# Varying an antibody Fv against a DUF3108 protein

The target was a DUF3108 domain-containing protein from Flavobacteriaceae.

Target sequence: MKLITTFLFLIFSAALYSQLDQLDGEYYLEMGNKETKLIEYTLTLHKNGTFYFHSYEHQIKGIPSKIHTYGKGRWSLKDKVVSFFTNKGQDFDERYTLDFYKTKARFITKHPRDKSGRIIKTRLKFFESEIFWIKGIELFKK

Starting VH and VL, each numbered sequentially: VH: QVQLVQSGAEVKKPGASVKVSCKAFGYTFTHYNMHWVRQAPGQGLEWVGWIYLKDDKANYAQKFQGRVTMTRDTSISTAYMELSRLRSDDTAVYYCARGFGNFSVLDIWGQGTMVTVSS VL: DIQMTQSPSSVSASVGDRVTIACRASESVDNFLNWYQQRPGKAPQLLIYAANRLFSGVPSRFSGSGSGTDFTLTINSLQPEDFATYYCQQTFKSPYTFGGGTKLEIK

Folding the sequences together gives this model.
């Protein structure tokens, strides 16, 4: 009884850690092209619960032609929903201006036990944000 | 509340100039571009140009190049569009609209300024 | 400059109808296509950005589709407040040109 219970607990713990290992990393979306207008979003989720976000826009002959916008803070996961948090004393300066407070994304990935041949790209789909151009986008894990 | 409030209607003769103002409220003015869009009576929208409010660089549609100047005064959060050598076909409502970044959406518009050019 | 062509130029419809409005670009604009609604005597208001994203507060009866050169705005189950003029605008390449507009009138 105790040995079987301990073994089952270890199996469940290993599966949980495997899913968490799939979550952290770099997520990306690119729109447009380099010849006219290119937008790149990069979101990095670190295992220590911090995140960094970078929006790069290059508009040929734009004013300005290159725009960098940054956000940072902390993230947490509950039931496949990633929630983003910011602290006014730590997460903002003249470079880091995006406020991800109340931003939420669903983590979508192929289940470890799904042996089908279907392709499910690991991604974050944003469904809530005060930043209007974040809401509704999908960032794909690199 | 976030809003843009424009100067009042203007009546001008051909050959004159007009300067329309657009005052911003409720947000950080220099974080955005200001676009100017006009609409002749009964007609569609026409993009005139835009200005980056942080450093006042501007870009204009070719049709208006040489006749339009866009400026701003950051101390009073106000953008300006001046159109010179007016013609009767410049008669229109002139709108300011803020935009920035990614999709250059125009999410907040002024109420419009009617400019009438007549002999 | 990128030319934006809207069709039809006007349409008559009844409350409850479904309406589609087309916008065609003279060259690809990727997904950099916005839709605006203008009620009579009012400034335009943003409805849809990035071809198919509803702006905050816009009712779900509005939808957008398309990419590249061909785009569609659909209004399901028209309401009295939807009788207005609709404009597409590309923001891929300056100058950021508008379509000619589609006037939606009550039948």
């Amino acid at each position: 009884m105790k040995l079987i219970t301990t073994f089952l607990f270890l199996i469940f713990s290993a599966a949980l850690y495997s899913q968490l290992d799939q979550l952290d990393g770099e997520y990306y979306l690119e729109m447009g092209n380099k010849e006219t207008k290119l937008i790149e979003y990069t979101l990095t989720l670190h295992k220590n619960g911090t995140f960094y976000f970078h929006s790069y826009e290059h508009q040929i002959k734009g004013i300005p032609s290159k725009i960098h916008t940054y956000g940072k803070g902390r993230w947490s996961l509950k039931d496949k929903v990633v929630s983003f948090f910011t602290n006014k004393g730590q997460d903002f300066d003249e470079r880091y201006t995006l406020d991800f407070y109340k931003t939420k994304a669903r983590f979508i990935t192929k289940h470890p036990r799904d042996k089908s041949g279907r392709i499910i790209k690991t991604r974050l789909k944003f469904f809530e944000s005060e930043i209007f151009w974040i809401k509704g986008i999908e960032l794909f894990k690199k | 509340q976030v809003q843009l409030v424009q100067s009042g209607a203007e009546v001008k003769k051909p050959g004159a100039s007009v300067k329309v103002s657009c005052k911003a409220f409720g947000y950080t003015f220099t974080h955005y571009n200001m676009h100017w869009v006009r609409q002749a009576p009964g007609q569609g929208l026409e993009w005139v140009g835009w200005i980056y409010l942080k450093d006042d660089k501007a870009n204009y549609a070719q049709k208006f190049q040489g006749r339009v100047t866009m400026t701003r005064d950051t101390s009073i959060s106000t953008a300006y569009m001046e159109l010179s050598r007016l013609r009767s076909d410049d008669t229109a409502v002139y709108y300011c609209a803020r935009g920035f970044g990614n999709f250059s959406v125009l999410d907040i518009w002024g109420q419009g300024t009617m400019v009438t050019v007549s002999s | 400059d990128i030319q934006m062509t809207q069709s039809p130029s006007s349409v008559s419809a009844s409350v409850g109808d479904r309406v589609t409005i087309a916008c065609r670009a003279s060259e690809s604009v990727d997904n950099f296509l916005n839709w605006y609604q203008q009620r009579p005597g009012k400034a335009p208001q943003l409805l849809i950005y990035a071809a198919n994203r509803l702006f905050s507060g816009v009712p779900s009866r509005f939808s957008g589709s398309g990419s590249g050169t061909d785009f569609t705005l659909t209004i399901n189950s028209l309401q009295p407040e939807d009788f207005a003029t609709y404009y597409c605008q590309q923001t891929f390449k300056s100058p950021y040109t508008f379509g000619g507009g589609t006037k939606l009138e009550i039948k």

Every structure and binding outcome here comes from computational prediction, and none was measured.

## 1. VH G101Y and VL F32Y

VH Gly101 grazed target Glu57, while VL Phe32 rested against target Met31, Gly32, Lys37 and Ile39. Changing both to tyrosine brought a large predicted loss, so the starting sequence remained the working design.

The candidate could not be placed reliably on the target. The added hydroxyl at VL 32 may have been hard to accommodate among so many neighbors, but either mutation could have been responsible.

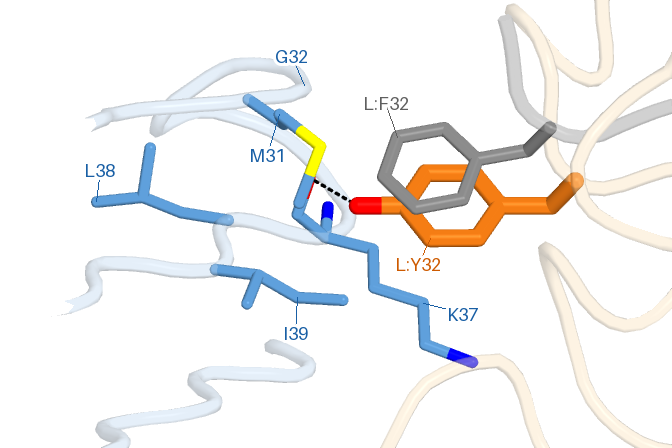
VL F32Y is shown with target Met31, Gly32, Lys37 and Ile39, with the old side chain gray, the new one orange and target residues blue. Throughout, dashed lines are the polar contacts of just the one model drawn; the text goes by what most predictions agree on, which may be fewer bonds.

## 2. VH F103L

Leucine replaced VH Phe103, whose ring lay against target Met31 and Trp133. The mutation was computed to be favorable and entered the working design.

VH Leu103 kept the contact with target Trp133 and traded Met31 for Ile39. Elsewhere, VH Tyr52 reached target Ile67, VH Asp107 met target Phe132, and VH Asn59 hydrogen-bonded to the backbone of target Ile63. Removing the bulky ring may have let the surrounding loops settle more closely.

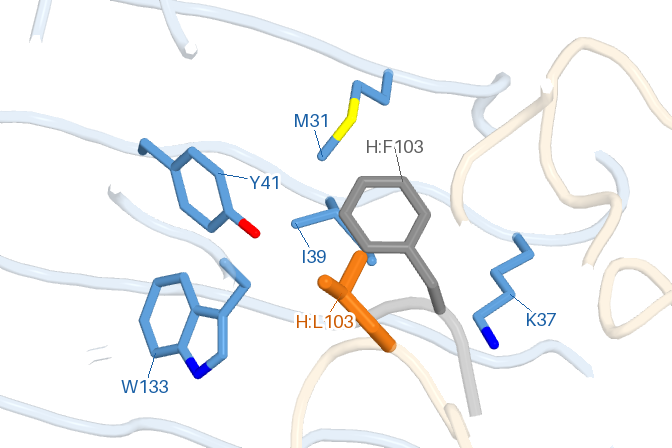
VH F103L is shown among target Met31, Lys37, Ile39, Tyr41 and Trp133.

## 3. VL D30G and VL F55L

This candidate put glycine at VL Asp30, which touched target Gly32, and leucine at VL Phe55, which touched target Phe132. A predicted loss followed, and neither was kept.

VL Gly30 made no lasting contact, while VL Leu55 still met target Phe132. The cost could have come from a more flexible CDR-L1 or from losing the pairing of two aromatic rings.

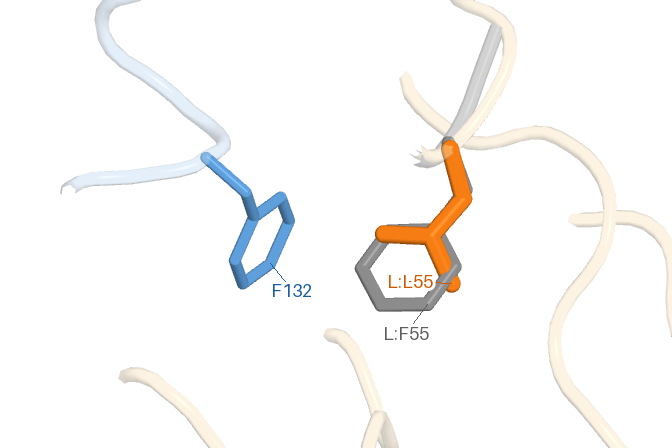
VL F55L appears beside target Phe132.

## 4. VH H31L

VH His31, in CDR-H1, sat against target Thr97. Leucine here was computed to be unfavorable, so histidine stayed.

The leucine still touched target Thr97, but VH Lys57 lost its contact with target Pro64. A polar side chain may suit this threonine-bearing loop better than a pure hydrocarbon does.

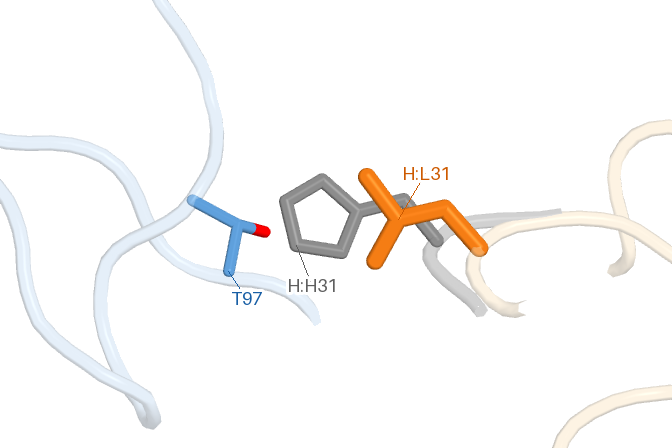
VH H31L is drawn next to target Thr97.

## 5. VL F92W

VL Phe92, in CDR-L3, leaned on target Thr36 and Lys37, and its backbone hydrogen-bonded to target Gln59. Enlarging it to tryptophan left predicted binding about the same, and phenylalanine was retained.

Tryptophan preserved those interactions and also reached target Gly32 and Asn33. Covering more of this loop apparently added little, perhaps because glycine and asparagine offer little nonpolar surface.

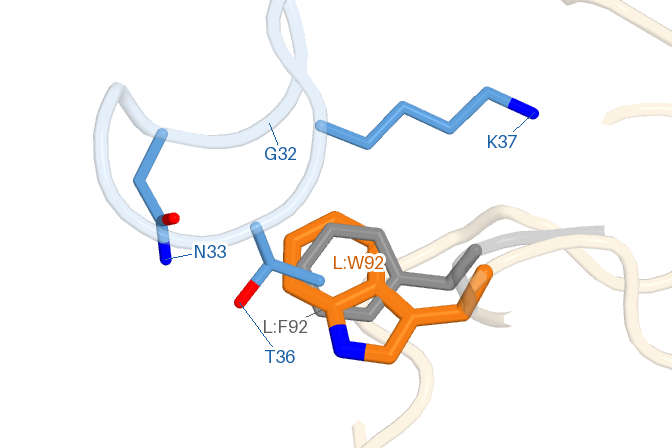
VL F92W is shown with target Gly32, Asn33, Thr36 and Lys37.

## 6. VL F32S

Serine took the place of VL Phe32, the CDR-L1 ring that contacted target Met31, Gly32, Lys37 and Ile39. The predicted loss was large, and the mutation was dropped.

No dependable bound arrangement emerged. Methionine, isoleucine and the hydrocarbon stem of lysine make a natural seat for a phenyl ring, and a small, polar serine probably could not fill it.

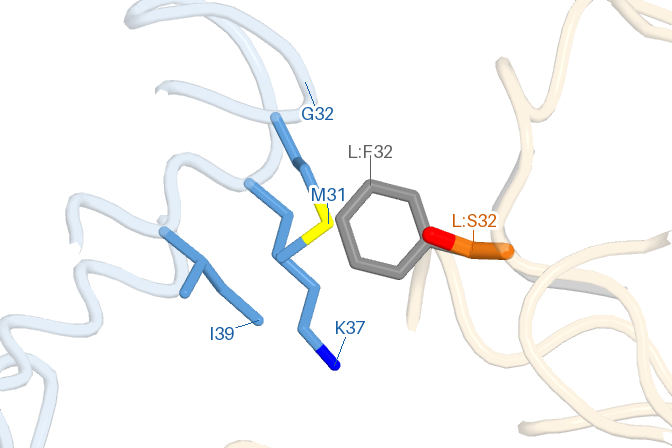
VL F32S is laid onto the earlier design's pose, beside target Met31, Gly32, Lys37 and Ile39.

## 7. VL R53L and VL Y96H

VL Arg53 lay against target Ile137, and VL Tyr96 hydrogen-bonded to target Gln59. Replacing them with leucine and histidine, respectively, was computed to be strongly unfavorable, and both were discarded.

VL Leu53 only brushed target Gly136 and Ile137, and VL His96 scarcely reached target Gln59. VH also lost interactions with target Ile63, Pro64 and Ile67. New hydrogen bonds, from the VH Leu103 backbone to target Glu57 and from VL Tyr49 to the target Lys135 backbone, apparently did not compensate. Shorter reach at either mutated position may have shifted the whole Fv.

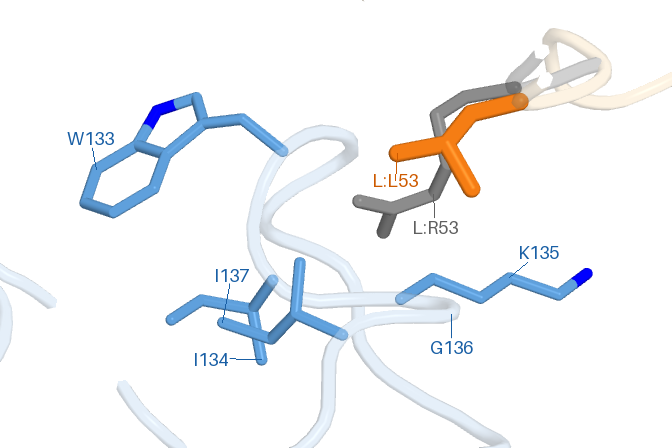
VL R53L appears alongside target residues Trp133 through Ile137.

## 8. VL D30L and VL F92S

VL Asp30, touching target Gly32, became leucine, and VL Phe92, resting on target Thr36 and Lys37, became serine. The pair produced a large predicted loss and was set aside.

VL Leu30 still met target Gly32, and VH Asn102 picked up target Ile39. VL Ser92 kept the backbone hydrogen bond to target Gln59 but lost the ring's packing. A polar residue at VL 92, a greasy one at VL 30, or their combination may have been costly.

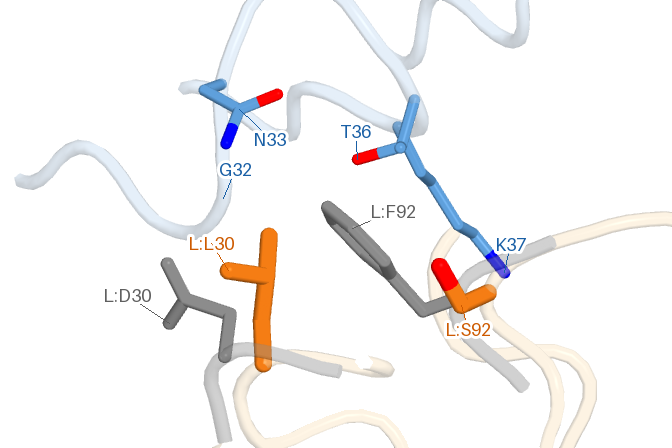
VL F92S and D30L are shown with target Gly32, Asn33, Thr36 and Lys37.

## 9. VL S94L

VL Ser94, in CDR-L3, made only glancing contact with target Gln59. Leucine gave a predicted gain and joined VH F103L in the working design.

VL Leu94 pressed against target Gln59, and VL Tyr96 now packed there too. Although glutamine has a polar tip, its methylene groups can support nonpolar contact, and the longer side chain probably helped enclose it.

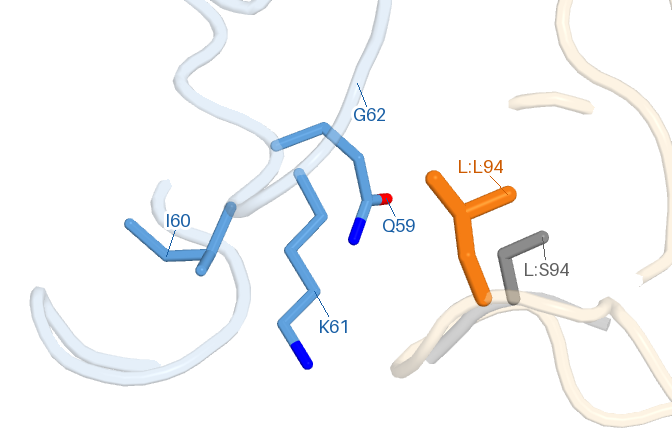
VL S94L is drawn with target Gln59, Ile60, Lys61 and Gly62.

## 10. VL D30S

In the updated working design, VL Asp30 only skimmed target Gly32. Serine was computed to be roughly neutral and was not adopted.

Its contact was just as faint, suggesting that the negative charge mattered little here. VH Asn102 lost its hydrogen bond to target Ser55, but formed one through its backbone to target Lys37 and touched target Gln59.

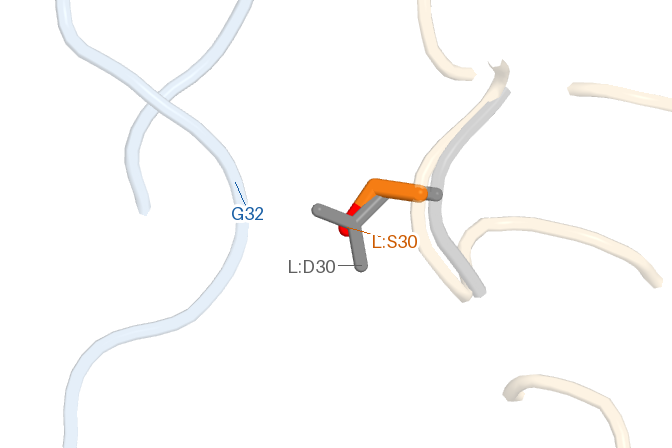
VL D30S appears next to target Gly32.

## 11. VH L103D

VH Leu103, then resting on target Trp133, was changed to aspartate. Predicted binding hardly moved, and leucine stayed.

VH Asp103 contacted target Ile39 and made a backbone hydrogen bond to target Glu57. Since a charged residue did about as well, the earlier predicted gain may have owed more to removing phenylalanine than to leucine's hydrophobicity.

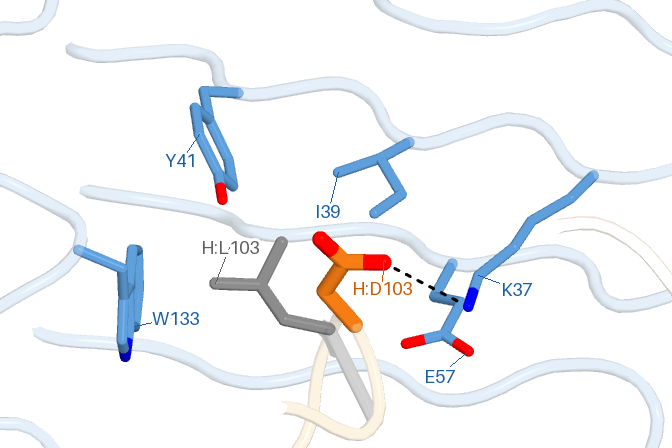
VH L103D is shown among target Lys37, Ile39, Tyr41, Glu57 and Trp133.

## 12. VL N31Q

VL Asn31 had no consistent partner on the target. Lengthening it to glutamine made no clear predicted difference, leaving the working design unchanged.

The extra methylene brought the side chain to target Met31. Any benefit may have been offset by the cost of holding a flexible, polar side chain in place.

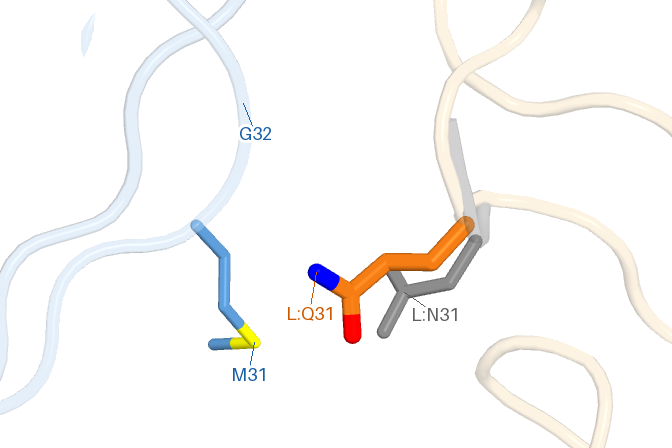
VL N31Q is drawn beside target Met31 and Gly32.

## 13. VH G101W

Tryptophan replaced VH Gly101, which lightly touched target Glu57 and Ile67. The computed effect was about neutral, and glycine was kept.

VH Trp101 lay against target Ile67 and hydrogen-bonded to target Thr69, while VH Asn102 reached target Ile39. These contacts did not explain the lack of improvement. Tolerance of so large a ring cast suspicion on VL F32Y in the first candidate, although the background sequence differed.

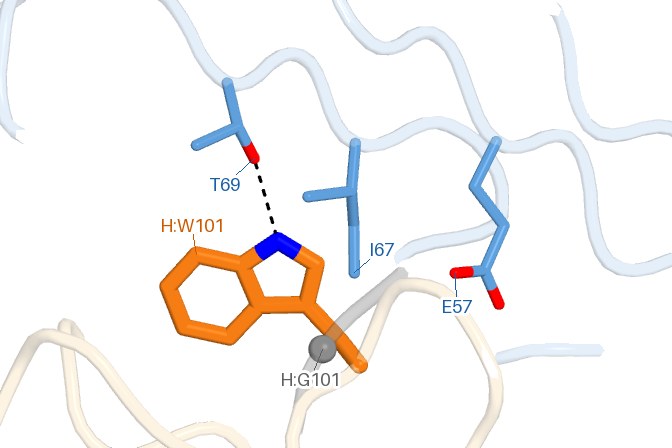
VH G101W appears with target Glu57, Ile67 and Thr69.

## 14. VL L94I

VL Leu94, packed against target Gln59, was exchanged for its isomer isoleucine. Neither a gain nor a loss was predicted, so leucine remained.

Isoleucine held the same contact, suggesting that nonpolar bulk mattered more than where the side chain branched.

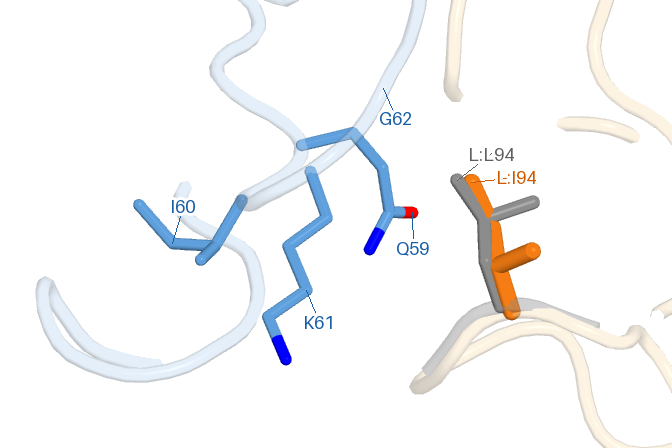
VL L94I is shown beside target Gln59, Ile60, Lys61 and Gly62.

## 15. VL S56I

VL Ser56, in CDR-L2, just reached target Phe132. With isoleucine there, predicted binding was essentially level, and the mutation was not carried forward.

VL Ile56 made fuller contact with target Phe132. Several binder residues already surrounded that ring, so another may have had little to add.

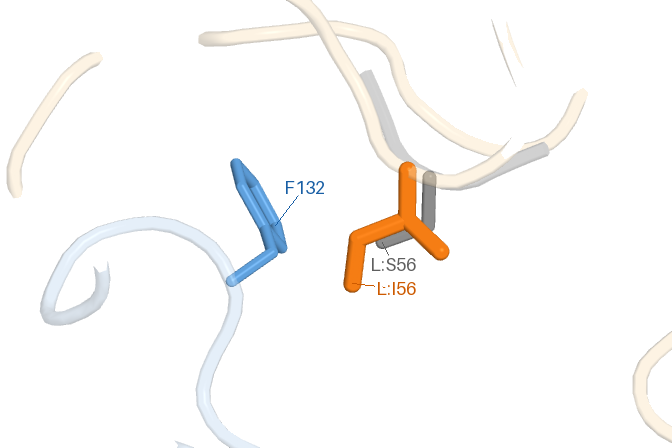
VL S56I is drawn next to target Phe132.

## 16. VL F92V

Valine replaced VL Phe92, removing the ring that lay on target Thr36 and Lys37. The candidate was computed to be on a par with the working design, which kept phenylalanine.

VL Val92 lost that packing but retained the backbone hydrogen bond to target Gln59, and VH Ser104 gained a hydrogen bond to target Lys37. The ring thus seemed dispensable, so its absence alone was unlikely to explain the eighth candidate.

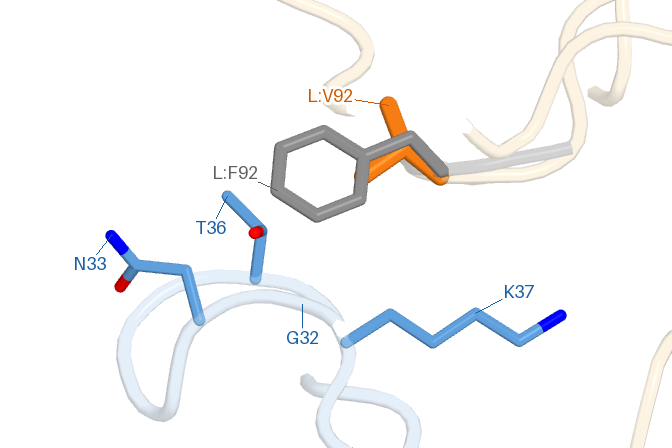
VL F92V appears with target Gly32, Asn33, Thr36 and Lys37.

## 17. VH G99A and VH F100P

In CDR-H3, VH Gly99 had no stable target contact and VH Phe100 touched target Trp133. Changing them to alanine and proline, respectively, yielded a predicted gain, and both entered the working design.

VH Ala99 still had no lasting partner, while VH Pro100 met both target Phe132 and Trp133. VH Asn102 gave up its backbone hydrogen bond to target Glu57. Both mutations restrict backbone motion and may have steadied the loop, and proline often stacks well on aromatic rings. Neither was tested alone, so the credit belonged to the pair.

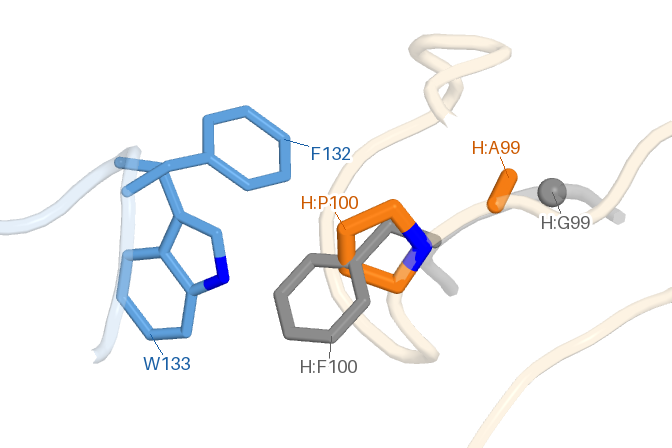
VH F100P and G99A are shown with target Phe132 and Trp133.

## The resulting design

The best design carried VH G99A, F100P and F103L with VL S94L. It showed a large predicted gain over the start, with a confidently modelled interface.

Its sequences: VH: QVQLVQSGAEVKKPGASVKVSCKAFGYTFTHYNMHWVRQAPGQGLEWVGWIYLKDDKANYAQKFQGRVTMTRDTSISTAYMELSRLRSDDTAVYYCARAPGNLSVLDIWGQGTMVTVSS VL: DIQMTQSPSSVSASVGDRVTIACRASESVDNFLNWYQQRPGKAPQLLIYAANRLFSGVPSRFSGSGSGTDFTLTINSLQPEDFATYYCQQTFKLPYTFGGGTKLEIK

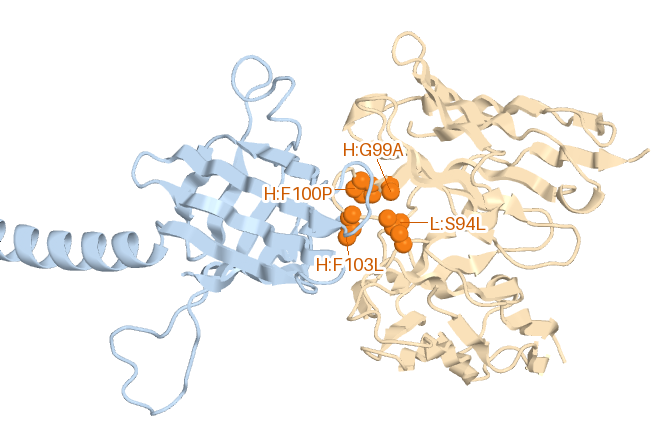
The whole final complex is shown with the target pale blue, the binder pale orange and the side chains that differ from the start as orange spheres.

## What this target wants from a binder

The predictions favored covering two largely nonpolar patches. Target Phe132 and Trp133, on a helix, were enclosed by VH Pro100, Asn102, Leu103, Val105 and Asp107 together with VL Tyr49 and Phe55. Here the preference was for the alanine–proline pair at VH 99–100 and something smaller than phenylalanine at VH 103. The other patch, target Met31, Gly32, Lys37 and Ile39, favored phenylalanine at VL 32.

Around target Gln59, the predictions favored leucine or isoleucine at VL 94, beside hydrogen bonds from VL Tyr96 and the backbone of VL 92. That last position accepted phenylalanine, tryptophan or valine. VH Tyr52, Lys57 and Asn59 together held target Ile63, Pro64 and Ile67, while VL Arg53 engaged target Gly136 and Ile137.

The predictions argued against serine at VL 32 and leucine at VH 31. They also disfavored VH G101Y with VL F32Y, and the VL pairs D30G/F55L, R53L/Y96H and D30L/F92S, without separating the members of any pair. Extra contact from larger side chains at VL 31, VL 56, VL 92 or VH 101 was tolerated but brought no clear predicted gain.